# Substitutions in a minibinder against a Gemella DnaD N-terminal domain-containing protein

The target is the DnaD N-terminal domain-containing protein from Gemella.

Target sequence: MININTNGLLIDTDFLMNYKKHNLSGEEALFLLQINYLTEQGKKLFSVNSFSAALDMTENEVFDKLNILLRKEVIKLSKDNRIYFTIFSNEGYYSLRELLKLVERVSSKVMTSKEIDIVTSWFDKKYTKAEIDEALSISTNINYVNGILNNKSIKEQNINYESDDNLGYDWFGR

Starting binder sequence: SIVRLTPEERAELEKEIREAYNDELEDASPLLLLWQAARAALDSPIVRRFAEKYKDDEDEEIREYARKVLS

Co-folded model of the target and the binder:
Amino acid sequence: MININTNGLLIDTDFLMNYKKHNLSGEEALFLLQINYLTEQGKKLFSVNSFSAALDMTENEVFDKLNILLRKEVIKLSKDNRIYFTIFSNEGYYSLRELLKLVERVSSKVMTSKEIDIVTSWFDKKYTKAEIDEALSISTNINYVNGILNNKSIKEQNINYESDDNLGYDWFGR
Amino acid sequence: SIVRLTPEERAELEKEIREAYNDELEDASPLLLLWQAARAALDSPIVRRFAEKYKDDEDEEIREYARKVLS
Repeated sequence: MININTNGLLIDTDFLMNYKKHNLSGEEALFLLQINYLTEQGKKLFSVNSFSAALDMTENEVFDKLNILLRKEVIKLSKDNRIYFTIFSNEGYYSLRELLKLVERVSSKVMTSKEIDIVTSWFDKKYTKAEIDEALSISTNINYVNGILNNKSIKEQNINYESDDNLGYDWFGR
Repeated sequence: SIVRLTPEERAELEKEIREAYNDELEDASPLLLLWQAARAALDSPIVRRFAEKYKDDEDEEIREYARKVLS
């Protein structure tokens, strides 16, 4: 019987190899990765208490490190205790060209015009690199990946209110 | 735990607090500002008004540090 363990953290390779260009020490870089993990890439609101408990740090140590990261401009904080990670490539967005090239590579085919329209809709809907990479890790079938992405964001964005009346549906008809 | 700020550092922190109080800073963290104010034992009128704004906030940590500033 094969026992598969898939628990882990995916780390941006550029950050892993080049974090010193952001004037970060190794300890500071590790803390940035840890809070990125604990907040699910900024999707969860943070609390200093939860970081303190998870990282075995005092609250003052957590505050000091957050302040350091803020002053080094590798994070931004909101009024609602949300962290924005400004330097991780997976917090950004693919350009349309990058996205199309990525999907062609992972699907190992030349996309039809309908498939191109589907992938273009991911760019227009502002799915993050992290969301797209996660969906593509599940399947390389473009229609299946589209279903995964729309399911996650439709519920959160209430995409049904823009309904079947948007230009995206016209594109499929062309 | 109390941090002594230079006059210049105090003025800069109070400026940030004033800007956050007036909604002039879009990315201000009340939690970090209140923690910094509590650590420095700041007691100016703008700092007190900022802390009074947050003393009954729904977030427990924001309340804690707001009340430390006012104590």

All structures and binding outcomes described here are computational predictions, and none comes from an experiment.

## 1. E61R/I62V/Y65I

E61R/I62V/Y65I is a far poorer predicted binder than the starting design, which serves as the initial template. In the template, binder E61 rests against target S47 and V48 and hydrogen-bonds to the backbone of V48 and N49. Binder Y65 lies against target F63, while binder I62 only grazes target N81. The mutant cannot be placed reliably on the target. Arginine probably cannot replace glutamate as a hydrogen-bond acceptor, and isoleucine lacks the aromatic ring, but these effects are not separated.

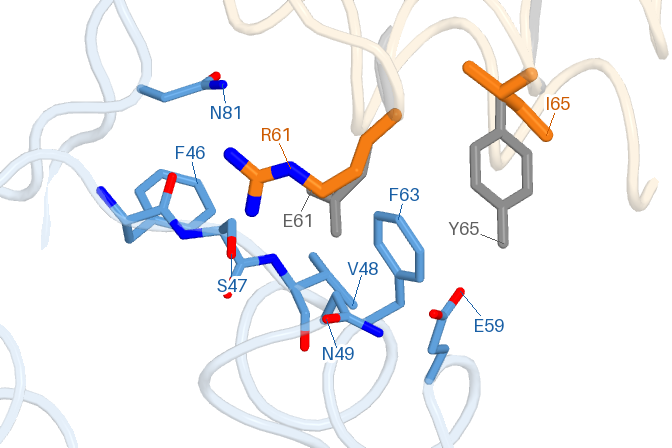
E61R and Y65I overlaid on the template pose, with old side chains in gray, new ones in orange and target residues, including V48, N49 and F63, in blue. Only one of the repeated predictions is pictured each time, with dashes for its possible hydrogen bonds; the text goes by what most predictions agree on, which may be fewer bonds.

## 2. E26Y/L32Q/E61D

E26Y/L32Q/E61D is expected to reduce affinity sharply, and no dependable complex emerges. Binder E26 has no consistent target contact, whereas binder L32, in helix 2, sits against target F63 and L77. Glutamine would bring a polar amide to this hydrophobic patch, and aspartate at binder position 61 may be too short to reach the target backbone.

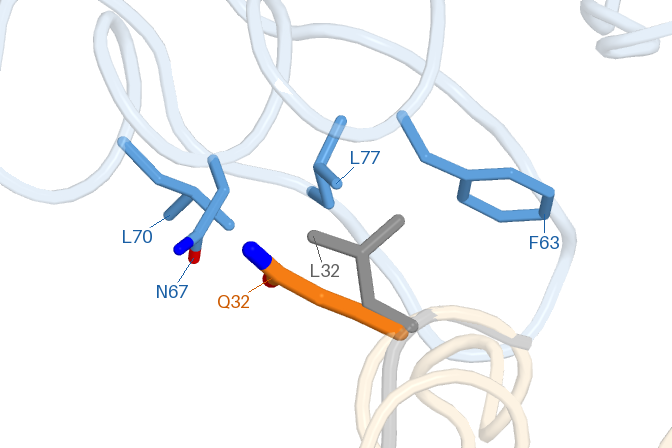
L32Q overlaid on the template pose, with target F63, N67, L70 and L77.

## 3. S29V/L31W

S29V/L31W gives a much poorer predicted binder whose binding mode is uncertain. In the template, binder S29 touches target L77 and binder L31 meets target F63. Tryptophan may be too bulky for the leucine's space, and branched, nonpolar valine may suit the loop just before helix 2 poorly. Either could be responsible.

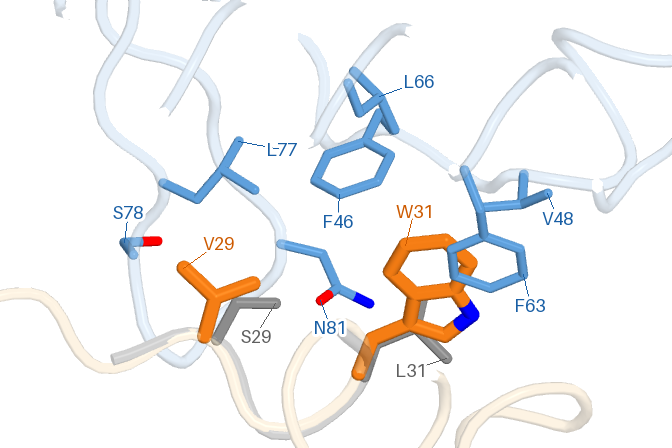
S29V and L31W overlaid on the template pose, near target F46, F63 and L77.

## 4. E64R

E64R is expected to enhance affinity. Binder E64, in helix 4, lies close to the similarly charged target E59, and arginine forms a salt bridge with that residue. As this is the only substitution, the likely explanation is that repulsion becomes attraction. The mutant becomes the template.

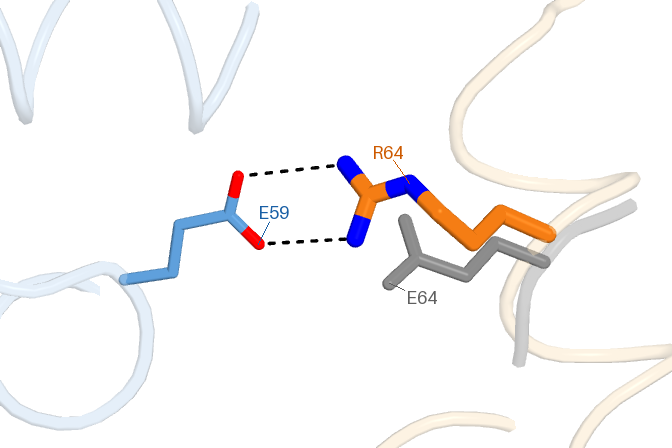
E64R beside target E59.

## 5. L25F/R39E

A large reduction in affinity is expected for L25F/R39E, which lacks a well-defined pose. In the template, binder R39 forms a salt bridge with target D64, and binder L25 only brushes target K79. Glutamate would set one acid against another, a plausible cause of the loss, although the phenylalanine may contribute.

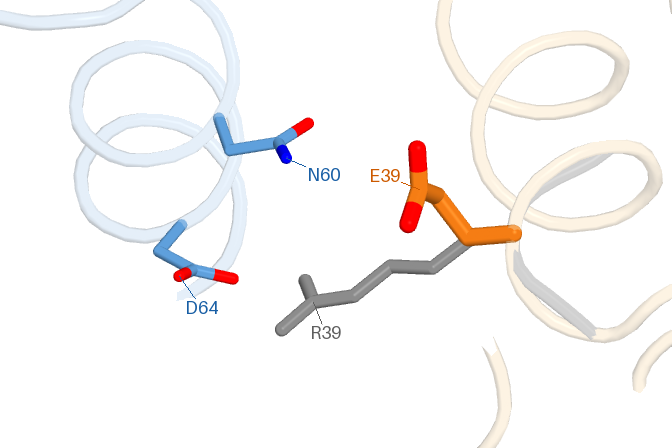
R39E overlaid on the template pose, with target N60 and D64.

## 6. S1F/S29N/I62V

S1F/S29N/I62V is a better predicted binder. Binder N29 keeps serine's contact with target L77 and adds hydrogen bonds to target N81 and the backbone of S78. Binder residue 1 stays in marginal contact with target N60, and V62 loses isoleucine's faint contact with target N81. Elsewhere, binder L32 gains packing against target L70. The asparagine amide offers the most plausible explanation, though it is not tested alone. All three substitutions enter the template.

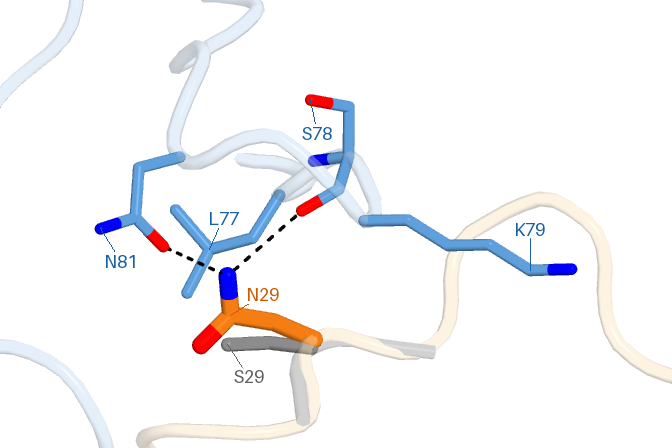
S29N with target L77, S78, K79 and N81.

## 7. L25Y/E61K

L25Y/E61K is expected to reduce affinity greatly, and its position on the target is unresolved. Binder L25 has no stable contact in this template, so suspicion falls on E61K. Lysine might seem a good partner for nearby target E59, but it cannot accept hydrogen bonds from the backbone of target V48 and N49. Those bonds appear to matter more than relief of the charge repulsion.

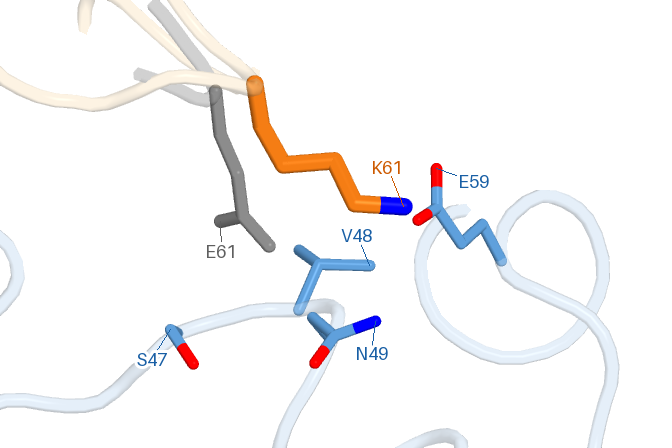
E61K overlaid on the template pose, with target S47, V48, N49 and E59.

## 8. L25A/E26L

L25A/E26L leaves predicted affinity essentially unchanged. Neither binder loop residue engages the target steadily in the template. In the mutant, A25 just reaches target K79, binder L26 stays free, and binder L32 loses its packing against target L70. The two substituted positions seem to contribute little, and the template is retained.

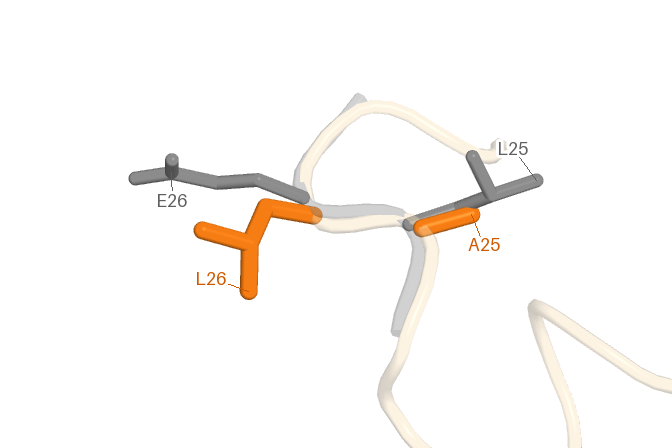
L25A and E26L, with no target residue near enough to be shown.

## 9. A28V/L32Y/E61F

A28V/L32Y/E61F is a far poorer predicted binder, with no trustworthy pose. In the template, binder A28 skims target L77, S78 and K79, and binder L32 sits against target F63 and L70. Larger side chains could crowd either site. Phenylalanine at binder position 61 would also forfeit glutamate's hydrogen bonds, so no single cause can be assigned.

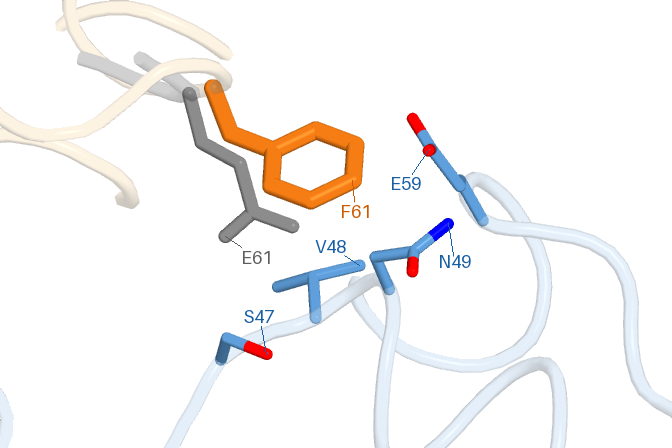
E61F overlaid on the template pose, with target S47, V48, N49 and E59.

## 10. D27F/D59N

Enhanced affinity is expected for D27F/D59N. Binder D27 makes only glancing contact with target K76 and L77, whereas phenylalanine packs against target K76 and Y84. An aromatic ring plausibly suits the lysine's aliphatic stem and the tyrosine ring. Binder D59 hydrogen-bonds to target N81, and asparagine there keeps only a faint contact, which points to D27F without isolating it. Both substitutions are carried forward.

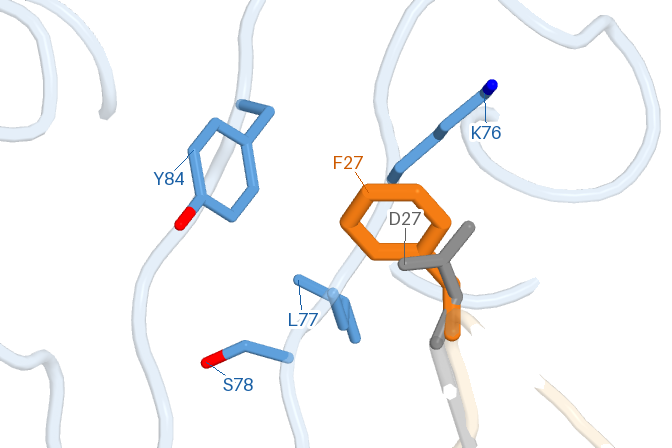
D27F with target K76, L77, S78 and Y84.

## 11. N29S/W35F/E61I

N29S/W35F/E61I is expected to reduce affinity severely, and the complex cannot be modelled with confidence. In the template, binder W35 hydrogen-bonds to target N60 and lies against target F63 and D64. Phenylalanine is smaller and lacks the indole NH, while the other substitutions remove the hydrogen-bonding side chains of binder N29 and E61. Earlier templates accommodate S29, so that reversion alone is unlikely to explain the lost pose.

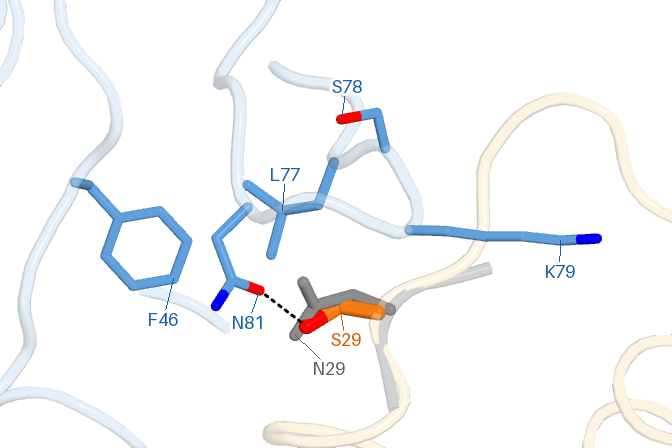
N29S with target L77, S78 and N81.

## 12. F1I/D23N/P30R

F1I/D23N/P30R yields a much poorer predicted binder with no reliable placement. In the template, binder F1 rests on target N60, and target K79 forms a salt bridge with binder D23 and packs against binder P30. Asparagine removes the lysine's acidic partner, and arginine would put a positive charge beside it. Losing proline may also loosen the start of helix 2, but the individual effects are unknown.

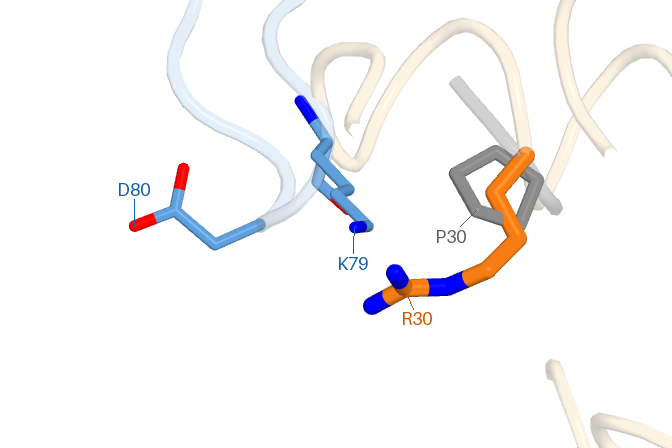
P30R overlaid on the template pose, with target K79 and D80.

## 13. N29E

On its own, N29E is expected to reduce affinity greatly. Glutamate still touches target L77, and it packs against target N81 and hydrogen-bonds to that residue's backbone, but the bond to the backbone of target S78 disappears. Asparagine can both donate and accept hydrogen bonds, whereas a carboxylate only accepts. This difference, with the added length and charge, probably makes glutamate a poor fit.

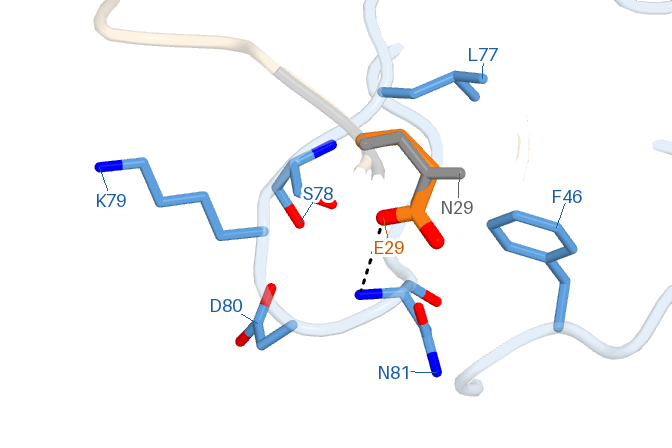
N29E with target L77, S78, D80 and N81.

## 14. L31F/E61D/Y65R

L31F/E61D/Y65R is a far poorer predicted binder, and its pose is indeterminate. Binder L31 and Y65 both contact target F63 in the template, where Y65 also hydrogen-bonds to target E59. Arginine could in principle pair with that acid, but the mutant alters the packing around F63 and shortens binder residue 61. Any of these changes may be costly.

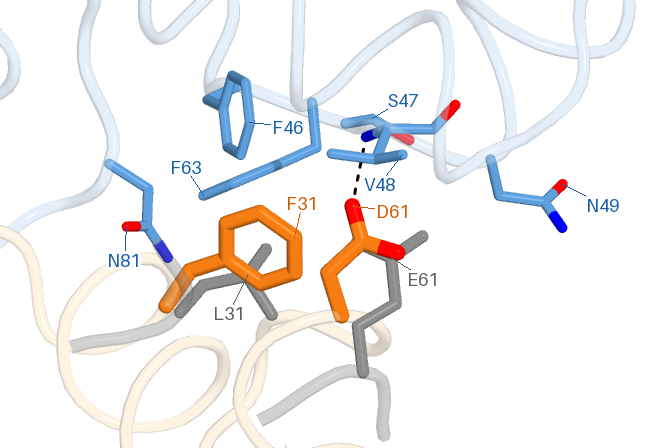
E61D and L31F with target F46, V48, N49 and F63.

## 15. L32F/N59D/E61D

L32F/N59D/E61D is expected to reduce affinity steeply. Binder F32 extends leucine's contact with target L70 to F63, L66, N67 and L77, but binder Q36 loses its hydrogen bond to target N67. Binder residue 59 still only grazes target N81. Binder D61 hydrogen-bonds to target N49 and remains near target E59, yet lacks glutamate's backbone bonds and its packing against target S47 and V48. These losses may outweigh the broader hydrophobic contact, or the ring itself may crowd the site. The template is retained.

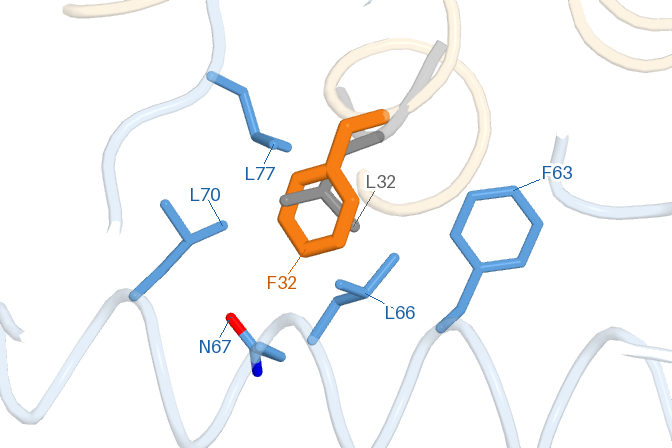
L32F with target F63, L66, N67, L70 and L77.

## Final design and target preferences

The best design is mutant 10, a far better predicted binder than the start, from which it differs by S1F/D27F/S29N/D59N/I62V/E64R.

Final binder sequence: FIVRLTPEERAELEKEIREAYNDELEFANPLLLLWQAARAALDSPIVRRFAEKYKDDENEEVRRYARKVLS

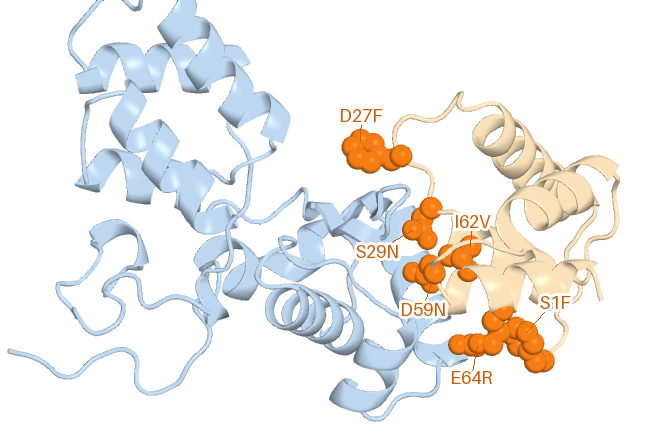
The final complex, with the target in pale blue, the binder in pale orange and side chains that differ from the start as orange spheres.

The predictions favor a hydrophobic center in which binder L31, W35 and Y65 surround target F63 and binder L32 meets target L70. In the loop before helix 2, they favor an aromatic residue at binder position 27, against target K76 and Y84, and a short, neutral amide at position 29, bonding to target S78 and N81. Around the center they favor complementary charges: binder D23 with target K79, binder R39 with target D64, and binder R64 with target E59. Glutamate appears preferred at binder position 61, where it reaches the backbone of target V48 and N49. Every mutant that replaces it is a far poorer predicted binder, although each carries other substitutions.

The predictions argue against acids at binder positions 29 and 39, arginine in place of P30, and bulkier or polar replacements for the central leucines, while positions 25 and 26 tolerate at least alanine and leucine, respectively. Only E64R and N29E are tested singly, so the other preferences are inferred from combined substitutions and modelled contacts.